# Fitting a helical minibinder to cytidylate kinase

This site on cytidylate kinase mixes basic side chains and exposed backbone with aromatic and aliphatic patches. A binder must cover the greasy surfaces while compensating any polar group that it deprives of water. No assay stands behind what follows: the structures and all effects on binding are a model's predictions.

Target sequence: MIITISGVPGAGKTTVGKILAKKLGYEFFSMGDIRGRIAKERGLDINQLNKIGEKEDWTDRETDEYQKKLGKRNNIVVESRLAYHFIPHSVKIFLEVDPKTGAERVMKTERDDERYESIEETMEALEKRMESDRKRYKKYYGIDFPDKSKFDLVIDTTDKTPEQVVNIILDFIKNKYSS

Starting binder, 73 residues: GEEEALAFLRGIENFLLKKFDKMNKEEKKEMIEFLKSINEELKKIKDQSEPIEWFYIELSNFIKHLEYLLKEE

The predicted pose of the binder on its target:
């Protein structure tokens, strides 16, 4: 099967996706893996690809086409905000988190793109980024993101370990397809 | 156990997916119908063990995957 994992910043998408893929014996793809492969096919590093993407739309088109091509494969986990849209036959998972907890998780990771002194500043920055992305997704794809009604399972990760979240996903799949 | 059972099924799926890609439309429909008939027998025994239950789940999803690919042609 194909499982797509979307969610908000700090929800644990990558960690959950890796553990889930390992338990199923599936191959794992993150958005970074997808863009890294596109860069490598062009003889570029990720920074060069992103710089080109500021001026040209083909990097985004190739990212979208790569996700569509992943939909022709089997036995994969794809961690991407929009993979559920490009792979409509996937099992579509959405991870959410309390904004404060999400900001705390983001601050604990090594991130090179933003540095904030407080949880409040991090929460505000993440909210602005989400709103910018929401407007972009509506403009380019005609979708309202996040629309939780488009997902098969929505999980609040605030008070859960990555392993607990993976077990919820496995139980959902088992109950949906065994009954 | 369960890990070994799923590994066997994934090997079979990869082989069938390669053959499916080279089939004409009628042959693809015949493969899908054959797999559905197997899955109906698997459904009768799926509750006997957790590996069999996961076989049924994985095969059910593989059939849906093939149906999606055929629809996109």
């Amino acid at each position: 099967m194909i499982i797509t994992i979307s969610g908000v910043p700090g929800a644990g998408k990558t960690t959950v996706g890796k553990i889930l893929a390992k338990k199923l014996g599936y191959e794992f793809f993150s958005m970074g893996d997808i863009r890294g492969r596109i860069a490598k096919e062009r003889g570029l590093d990720i920074n060069q690809l992103n710089k080109i993407g500021e001026k040209e739309d083909w990097t985004d088109r190739e990212t979208d086409e790569y996700q569509k091509k992943l939909g022709k494969r089997n036995n994969i986990v794809v961690e991407s905000r929009l993979a559920y849209h490009f792979i409509p036959h996937s099992v579509k998972i959405f991870l959410e988190v309390d904004p404060k907890t999400g900001a705390e998780r983001v601050m604990k990771t090594e991130r090179d793109d933003e540095r904030y002194e407080s949880i409040e500043e991090t929460m505000e920055a993440l909210e602005k980024r989400m709103e910018s992305d929401r407007k972009r997704y509506k403009k380019y794809y005609g979708i309202d993101f996040p629309d939780k009604s488009k997902f098969d399972l929505v999980i609040d990760t605030t008070d859960k370990t990555p392993e607990q979240v993976v077990n919820i996903i496995l139980d959902f799949i088992k109950n949906k397809y065994s009954s | 156990g369960e890990e070994e059972a799923l590994a066997f099924l994934r090997g079979i799926e990869n082989f069938l997916l390669k053959k499916f890609d080279k089939m004409n439309k009628e042959e693809k429909k015949e493969m899908i119908e054959f797999l559905k008939s197997i899955n109906e027998e698997l459904k009768k025994i799926k509750d006997q063990s957790e590996p069999i239950e996961w076989f049924y789940i994985e095969l059910s999803n593989f059939i849906k995957h093939l149906e999606y690919l055929l629809k996109e042609e």

The binder's third helix supplies most contacts, running from the target's C-terminal helix to the loops bearing K72 and H89. Its first helix lies against target Y26 and N75. Each mutant is made from, and compared with, the best design so far, and every changed position belongs to the binder.

## Along the third helix

Problem. Binder I57 rests against target K174 and Y177. True or false: I to M at position 57 would boost predicted affinity.

Solution. False; predicted affinity goes down. The mutant has no reliably modelled placement. Methionine is also hydrophobic, so isoleucine's compact, branched shape probably matters.

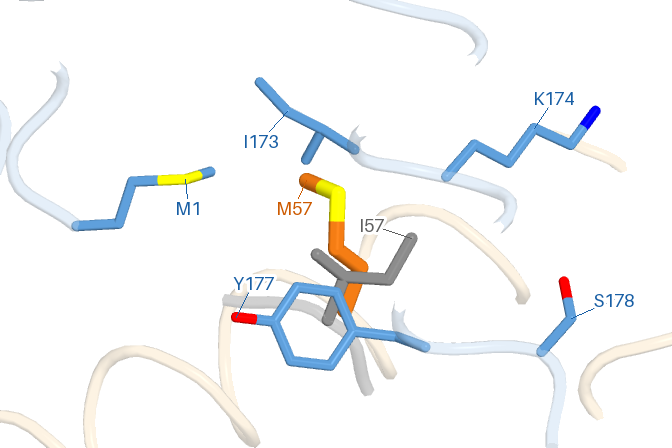
I to M at position 57 near target K174 and Y177, with the old side chain gray, the new one orange and target residues blue. Each close-up shows one of several predicted models, with close polar atoms joined by dashes; the description keeps to bonds found in a majority of the models.

Problem. Binder K46 hydrogen-bonds to the target's S178 backbone, E58 to target Y26, and Y68 leans on target P88 and H89. Is a mutant with K to N at position 46, E to W at position 58 and Y to L at position 68 a stronger predicted binder?

Solution. No, it is predicted to be weaker. Its placement is uncertain. Lost hydrogen bonds, added bulk or the missing tyrosine ring could each be responsible.

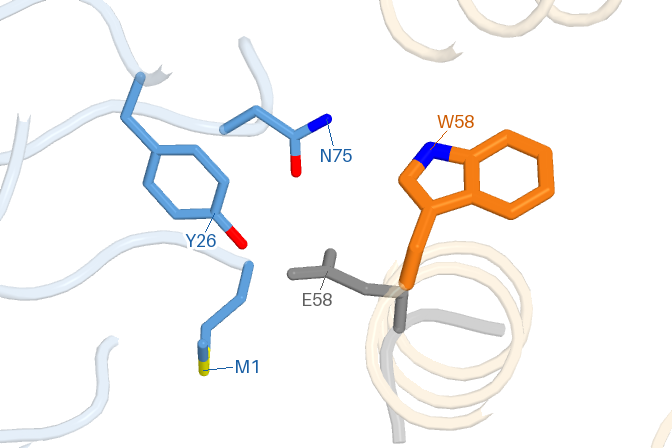
E to W at position 58, near target Y26 and N75.

Problem. Does Y to N at position 68, replacing the ring against target P88 and H89, give better predicted affinity?

Solution. No, predicted affinity is poorer. No dependable arrangement emerges, but small, polar asparagine presumably cannot cover the surface that tyrosine does.

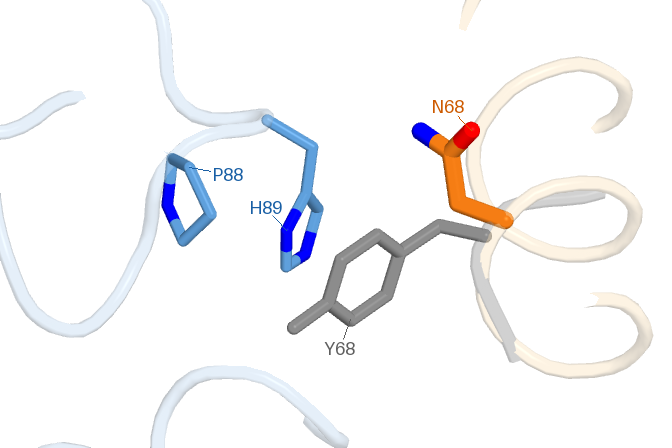
Y to N at position 68, beside target P88 and H89.

Problem. Binder S60 makes no lasting target contact. If I introduce S to K at position 60, does predicted binding go down?

Solution. No, it goes up in the model, and the change is kept. K60 hydrogen-bonds to the backbone of target Y177 and S179, while binder Y56 and I57 gain contacts with the same tail. Lysine's length probably bridges a gap that serine cannot.

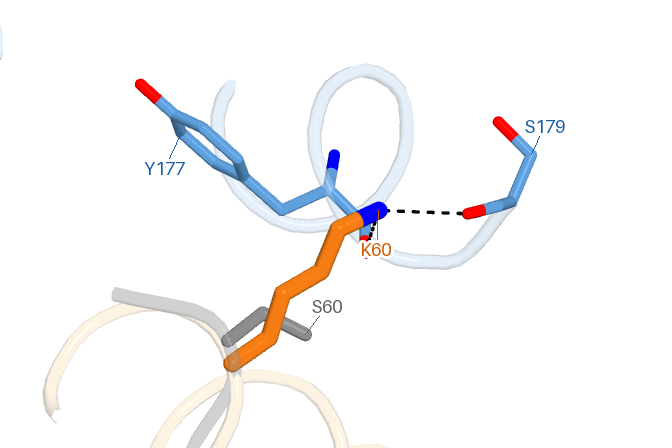
S to K at position 60, with target Y177 and S179.

## Across the first and third helices

Problem. Binder L17 only grazes target K72 and N74. In the model, does L to V at position 17 tighten or loosen the complex?

Solution. Neither; modelled binding is about unchanged, and L17 stays. Valine makes no persistent contact, so that light touch apparently contributes little.

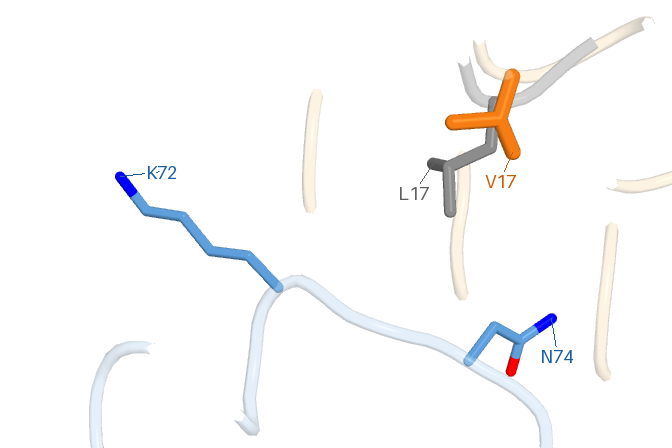
L to V at position 17, near target K72 and N74.

Problem. Binder I57 now nestles against target K174, Y177 and S178. Might a mutant with I to Q at position 57 be expected to bind more poorly?

Solution. Yes, far poorer binding is expected. The model cannot place it confidently. Together with the methionine result, this suggests that both shape and hydrophobicity count here.

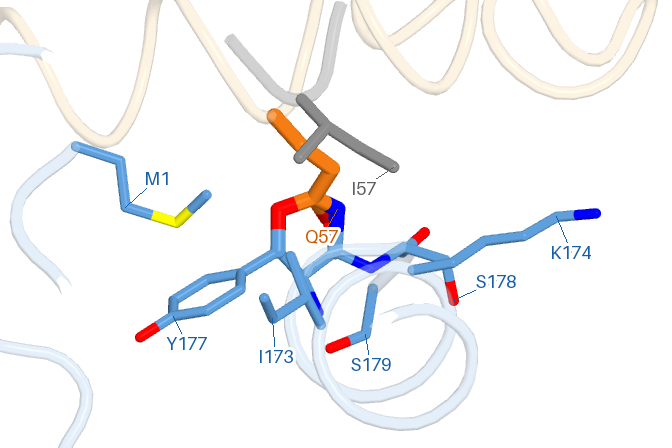
I to Q at position 57, among target K174, Y177 and S178.

Problem. Binder R10 hydrogen-bonds to the target's L24 backbone, N61 touches target M1 and Y177, and H65 hydrogen-bonds to target H89 and the K72 and R73 backbone. True or false: R to W at position 10, N to G at position 61 and H to W at position 65 would together boost predicted affinity.

Solution. False; predicted affinity falls sharply. The bound geometry is unresolved. Tryptophans may crowd the loops and glycine may destabilize the helix, but these effects cannot be separated.

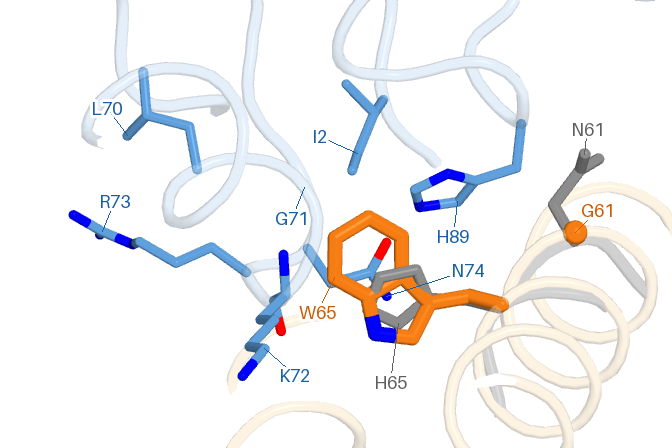
H to W at position 65 and N to G at position 61, overlaid on the earlier pose near target K72, R73 and H89.

Problem. Binder E13 hydrogen-bonds to target N75, while N61 and H65 hold the contacts just described. Is a mutant with E to S at position 13, N to M at position 61 and H to V at position 65 a stronger predicted binder?

Solution. No, it is predicted to be much weaker. Again there is no trustworthy placement. Valine cannot supply histidine's hydrogen bonds and favors helices poorly, though no single change can be blamed.

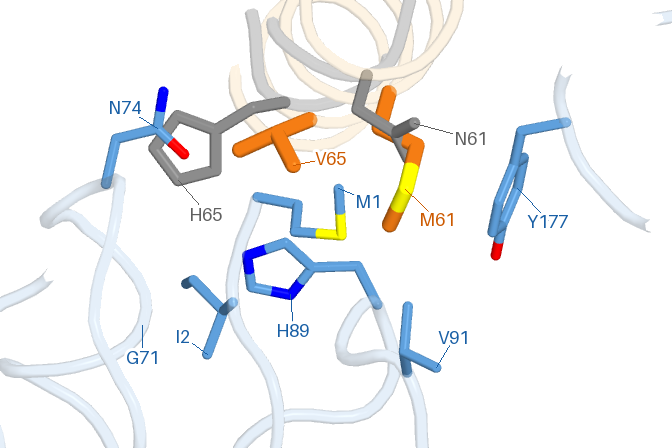
H to V at position 65 and N to M at position 61, overlaid on the earlier pose near target M1, H89 and Y177.

Problem. Binder K18 has no consistent target partner. Does K to E at position 18 give better predicted affinity?

Solution. Yes, predicted affinity is better, and E18 is carried forward. It has no partner either, so contacts do not explain the gain. Negative charge might suit this lysine-rich site from a distance.

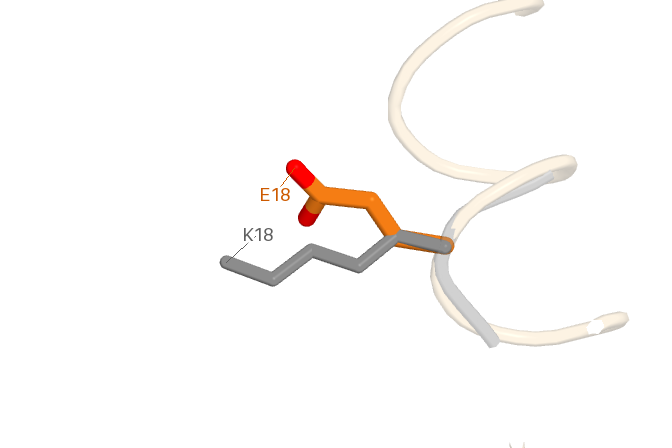
K to E at position 18, with no target residue close enough to draw.

## Facing the target's loops

Problem. Binder Y68 still covers target P88 and H89. If I introduce Y to A at position 68, does predicted binding go down?

Solution. Yes, predicted binding drops. Alanine touches H89 but misses P88, and binder H65 loses its hydrogen bond to the target's K72 backbone. As with asparagine, a small side chain seems unable to replace the ring.

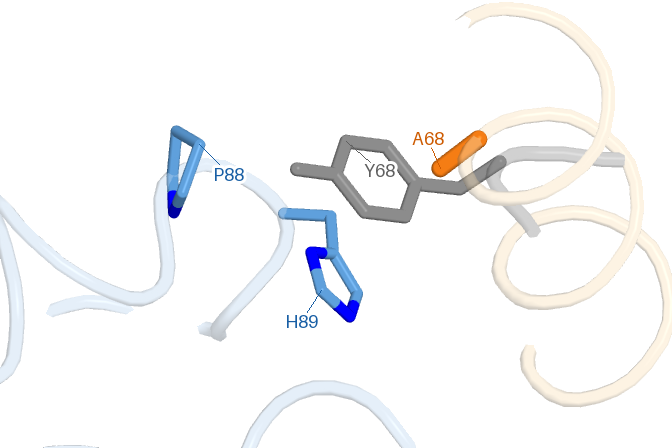
Y to A at position 68, beside target P88 and H89.

Problem. Binder E58 hydrogen-bonds to target Y26. Does E to N at position 58 tighten or loosen the modelled complex?

Solution. Neither, so E58 stays. Asparagine also hydrogen-bonds to Y26, suggesting that this contact needs no charge.

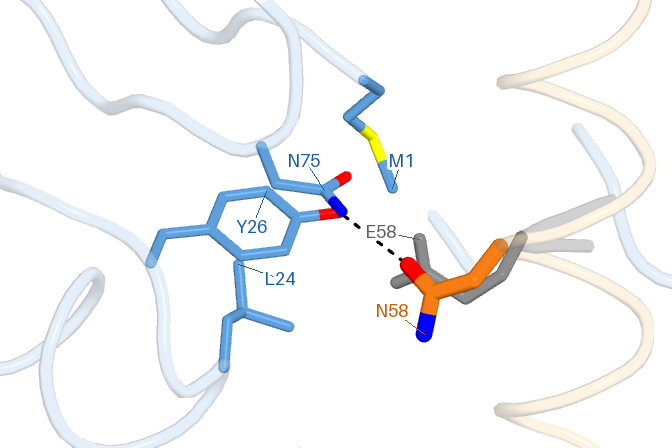
E to N at position 58, near target L24, Y26 and N75.

Problem. Binder N61 lies against target M1 and Y177. Might N to M at position 61, on its own, be expected to weaken binding?

Solution. No; better binding is expected, and M61 is kept. It touches the same residues, whose nonpolar surfaces probably prefer methionine to an amide. The earlier triple mutant included this change, so a poor combination can contain a useful part.

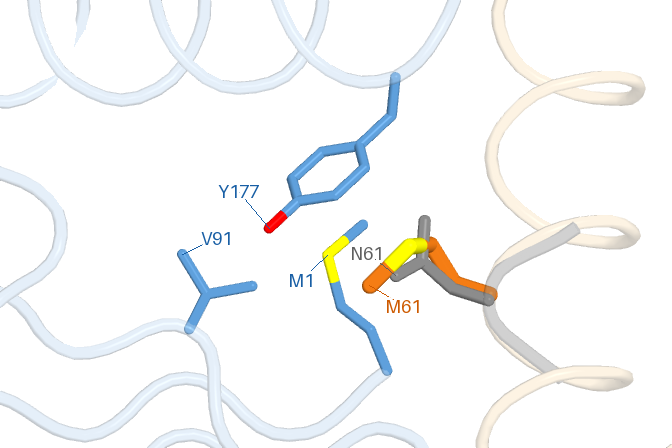
N to M at position 61, with target M1, V91 and Y177.

Problem. Binder H65 hydrogen-bonds to target H89 and the K72 and R73 backbone. True or false: H to E at position 65 would boost predicted affinity.

Solution. False; predicted affinity stays about level, and H65 remains. Glutamate touches H89 without those bonds, while binder E13 gains one to target N74. That bond, or attraction to the basic loop, may compensate.

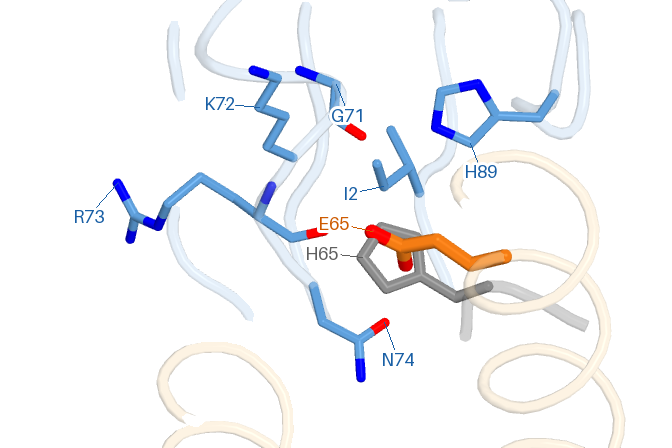
H to E at position 65, near target K72, R73 and H89.

Problem. Binder R10 hydrogen-bonds to the target's L24 backbone and touches Y26 and N75. Binder E13 bonds to target N75, and E58 now only brushes this patch. Is a mutant with R to A at position 10, E to L at position 13 and E to N at position 58 a stronger predicted binder?

Solution. Yes, it is predicted to be stronger, and all three changes are kept. The A10 backbone hydrogen-bonds to target N75, N58 bonds to target Y26, and L13 makes only glancing contact. Binder E3 now meets target K23, and binder L6 and W54 meet target L24, although E53 loses its salt bridge to target K174 and Y68 leaves target P88. Shorter side chains may let the helices settle closer, but the credit belongs to the combination.

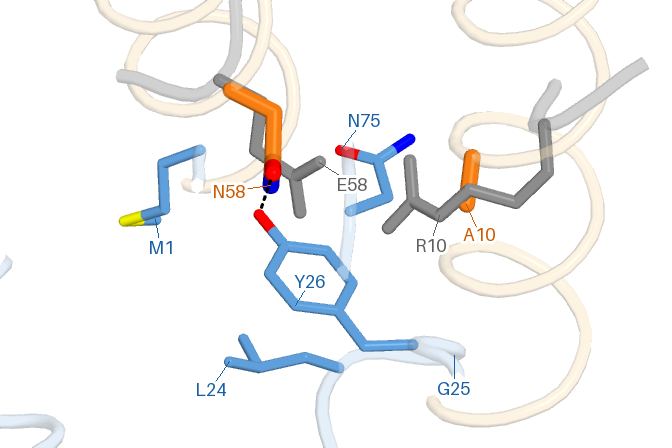
R to A at position 10 and E to N at position 58, near target L24, Y26 and N75.

## Beyond the contact surface

Problem. Binder Q48, in the second helix, has no stable target contact. Does Q to K at position 48 give better predicted affinity?

Solution. No, predicted affinity is poorer. K48 finds no partner, binder K46 loses its hydrogen bonds to target S178, and binder E3 leaves target K23. The added positive charge may disturb the fit indirectly.

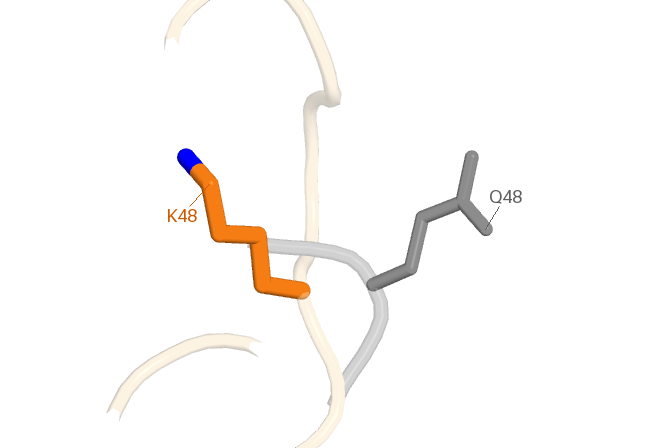
Q to K at position 48, with no target residue in range.

Problem. Binder L59 does not steadily engage the target. If I introduce L to N at position 59, does predicted binding go down?

Solution. No, it holds steady in the model, and L59 stays. Asparagine is likewise unengaged, and binder K46 loses a hydrogen bond to target S178 at no apparent cost.

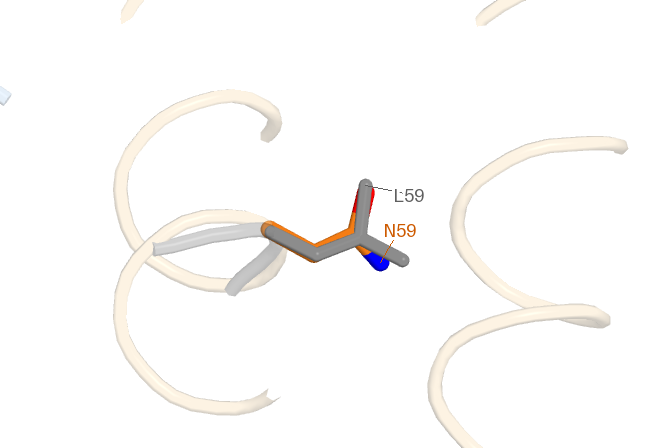
L to N at position 59, with no target residue nearby.

Problem. Binder E40 lacks a regular target contact. Does E to K at position 40 tighten or loosen the modelled complex?

Solution. Neither, and E40 is retained. Lysine also lacks a contact, so any effect of charge appears to depend on location.

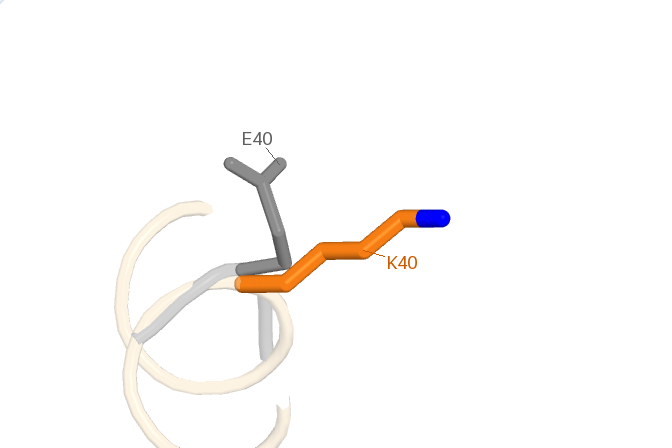
E to K at position 40, with no target residue drawn.

Problem. Binder E2 has no sustained contact with the target. Might a mutant with E to L at position 2 be expected to bind more poorly?

Solution. No; it is predicted to bind better, and L2 is kept. No new contact accounts for this. Leucine might subtly alter how the first helix sits.

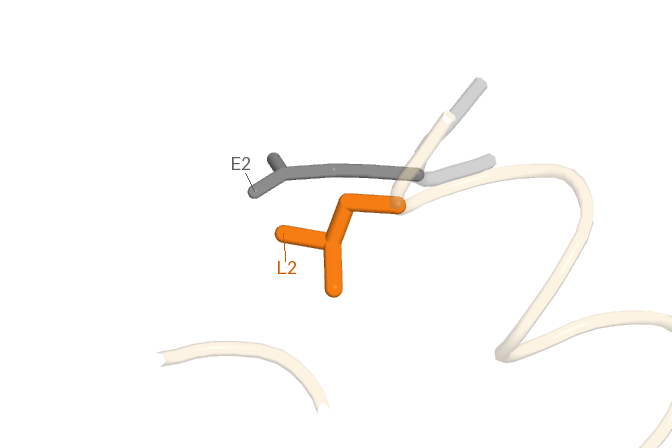
E to L at position 2, with no target residue in view.

## The whole interface

The best design overall: GLEEALAFLAGILNFLLEKFDKMNKEEKKEMIEFLKSINEELKKIKDQSEPIEWFYINLKMFIKHLEYLLKEE

It carries L2, A10, L13, E18, N58, K60 and M61. Its interface is confidently modelled, and its predicted binding is far better than that of the starting design.

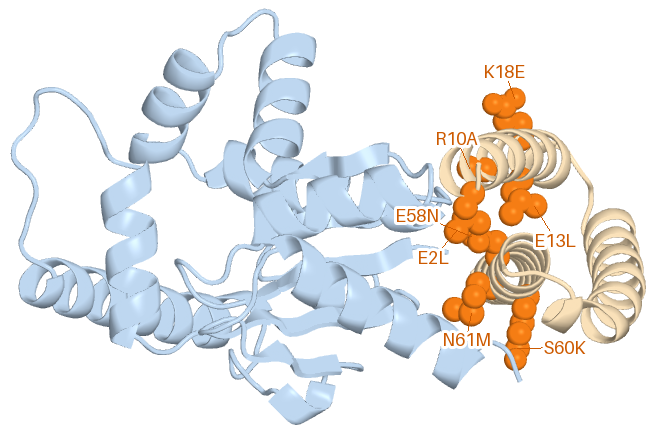
The final complex, with the target pale blue, the binder pale orange and changed side chains as orange spheres.

The predictions favor a hydrophobic center on the binder's third helix: W54 against target L24, L170 and I173, branched I57 against target K174 and Y177, and M61 against target M1 and Y177. Around it they favor a long hydrogen-bond donor at position 60 for the target's tail, a polar partner at 58 for target Y26, and an aromatic ring at 68 beside target H89. Alanine at 10 works in combination with L13 and N58, and position 65 accepts histidine or glutamate.

They disfavor flexible or polar replacements at 57, small residues at 68 and lysine at 48. Positions outside the interface, such as 2 and 18, can also improve predicted binding, for reasons that contacts do not reveal.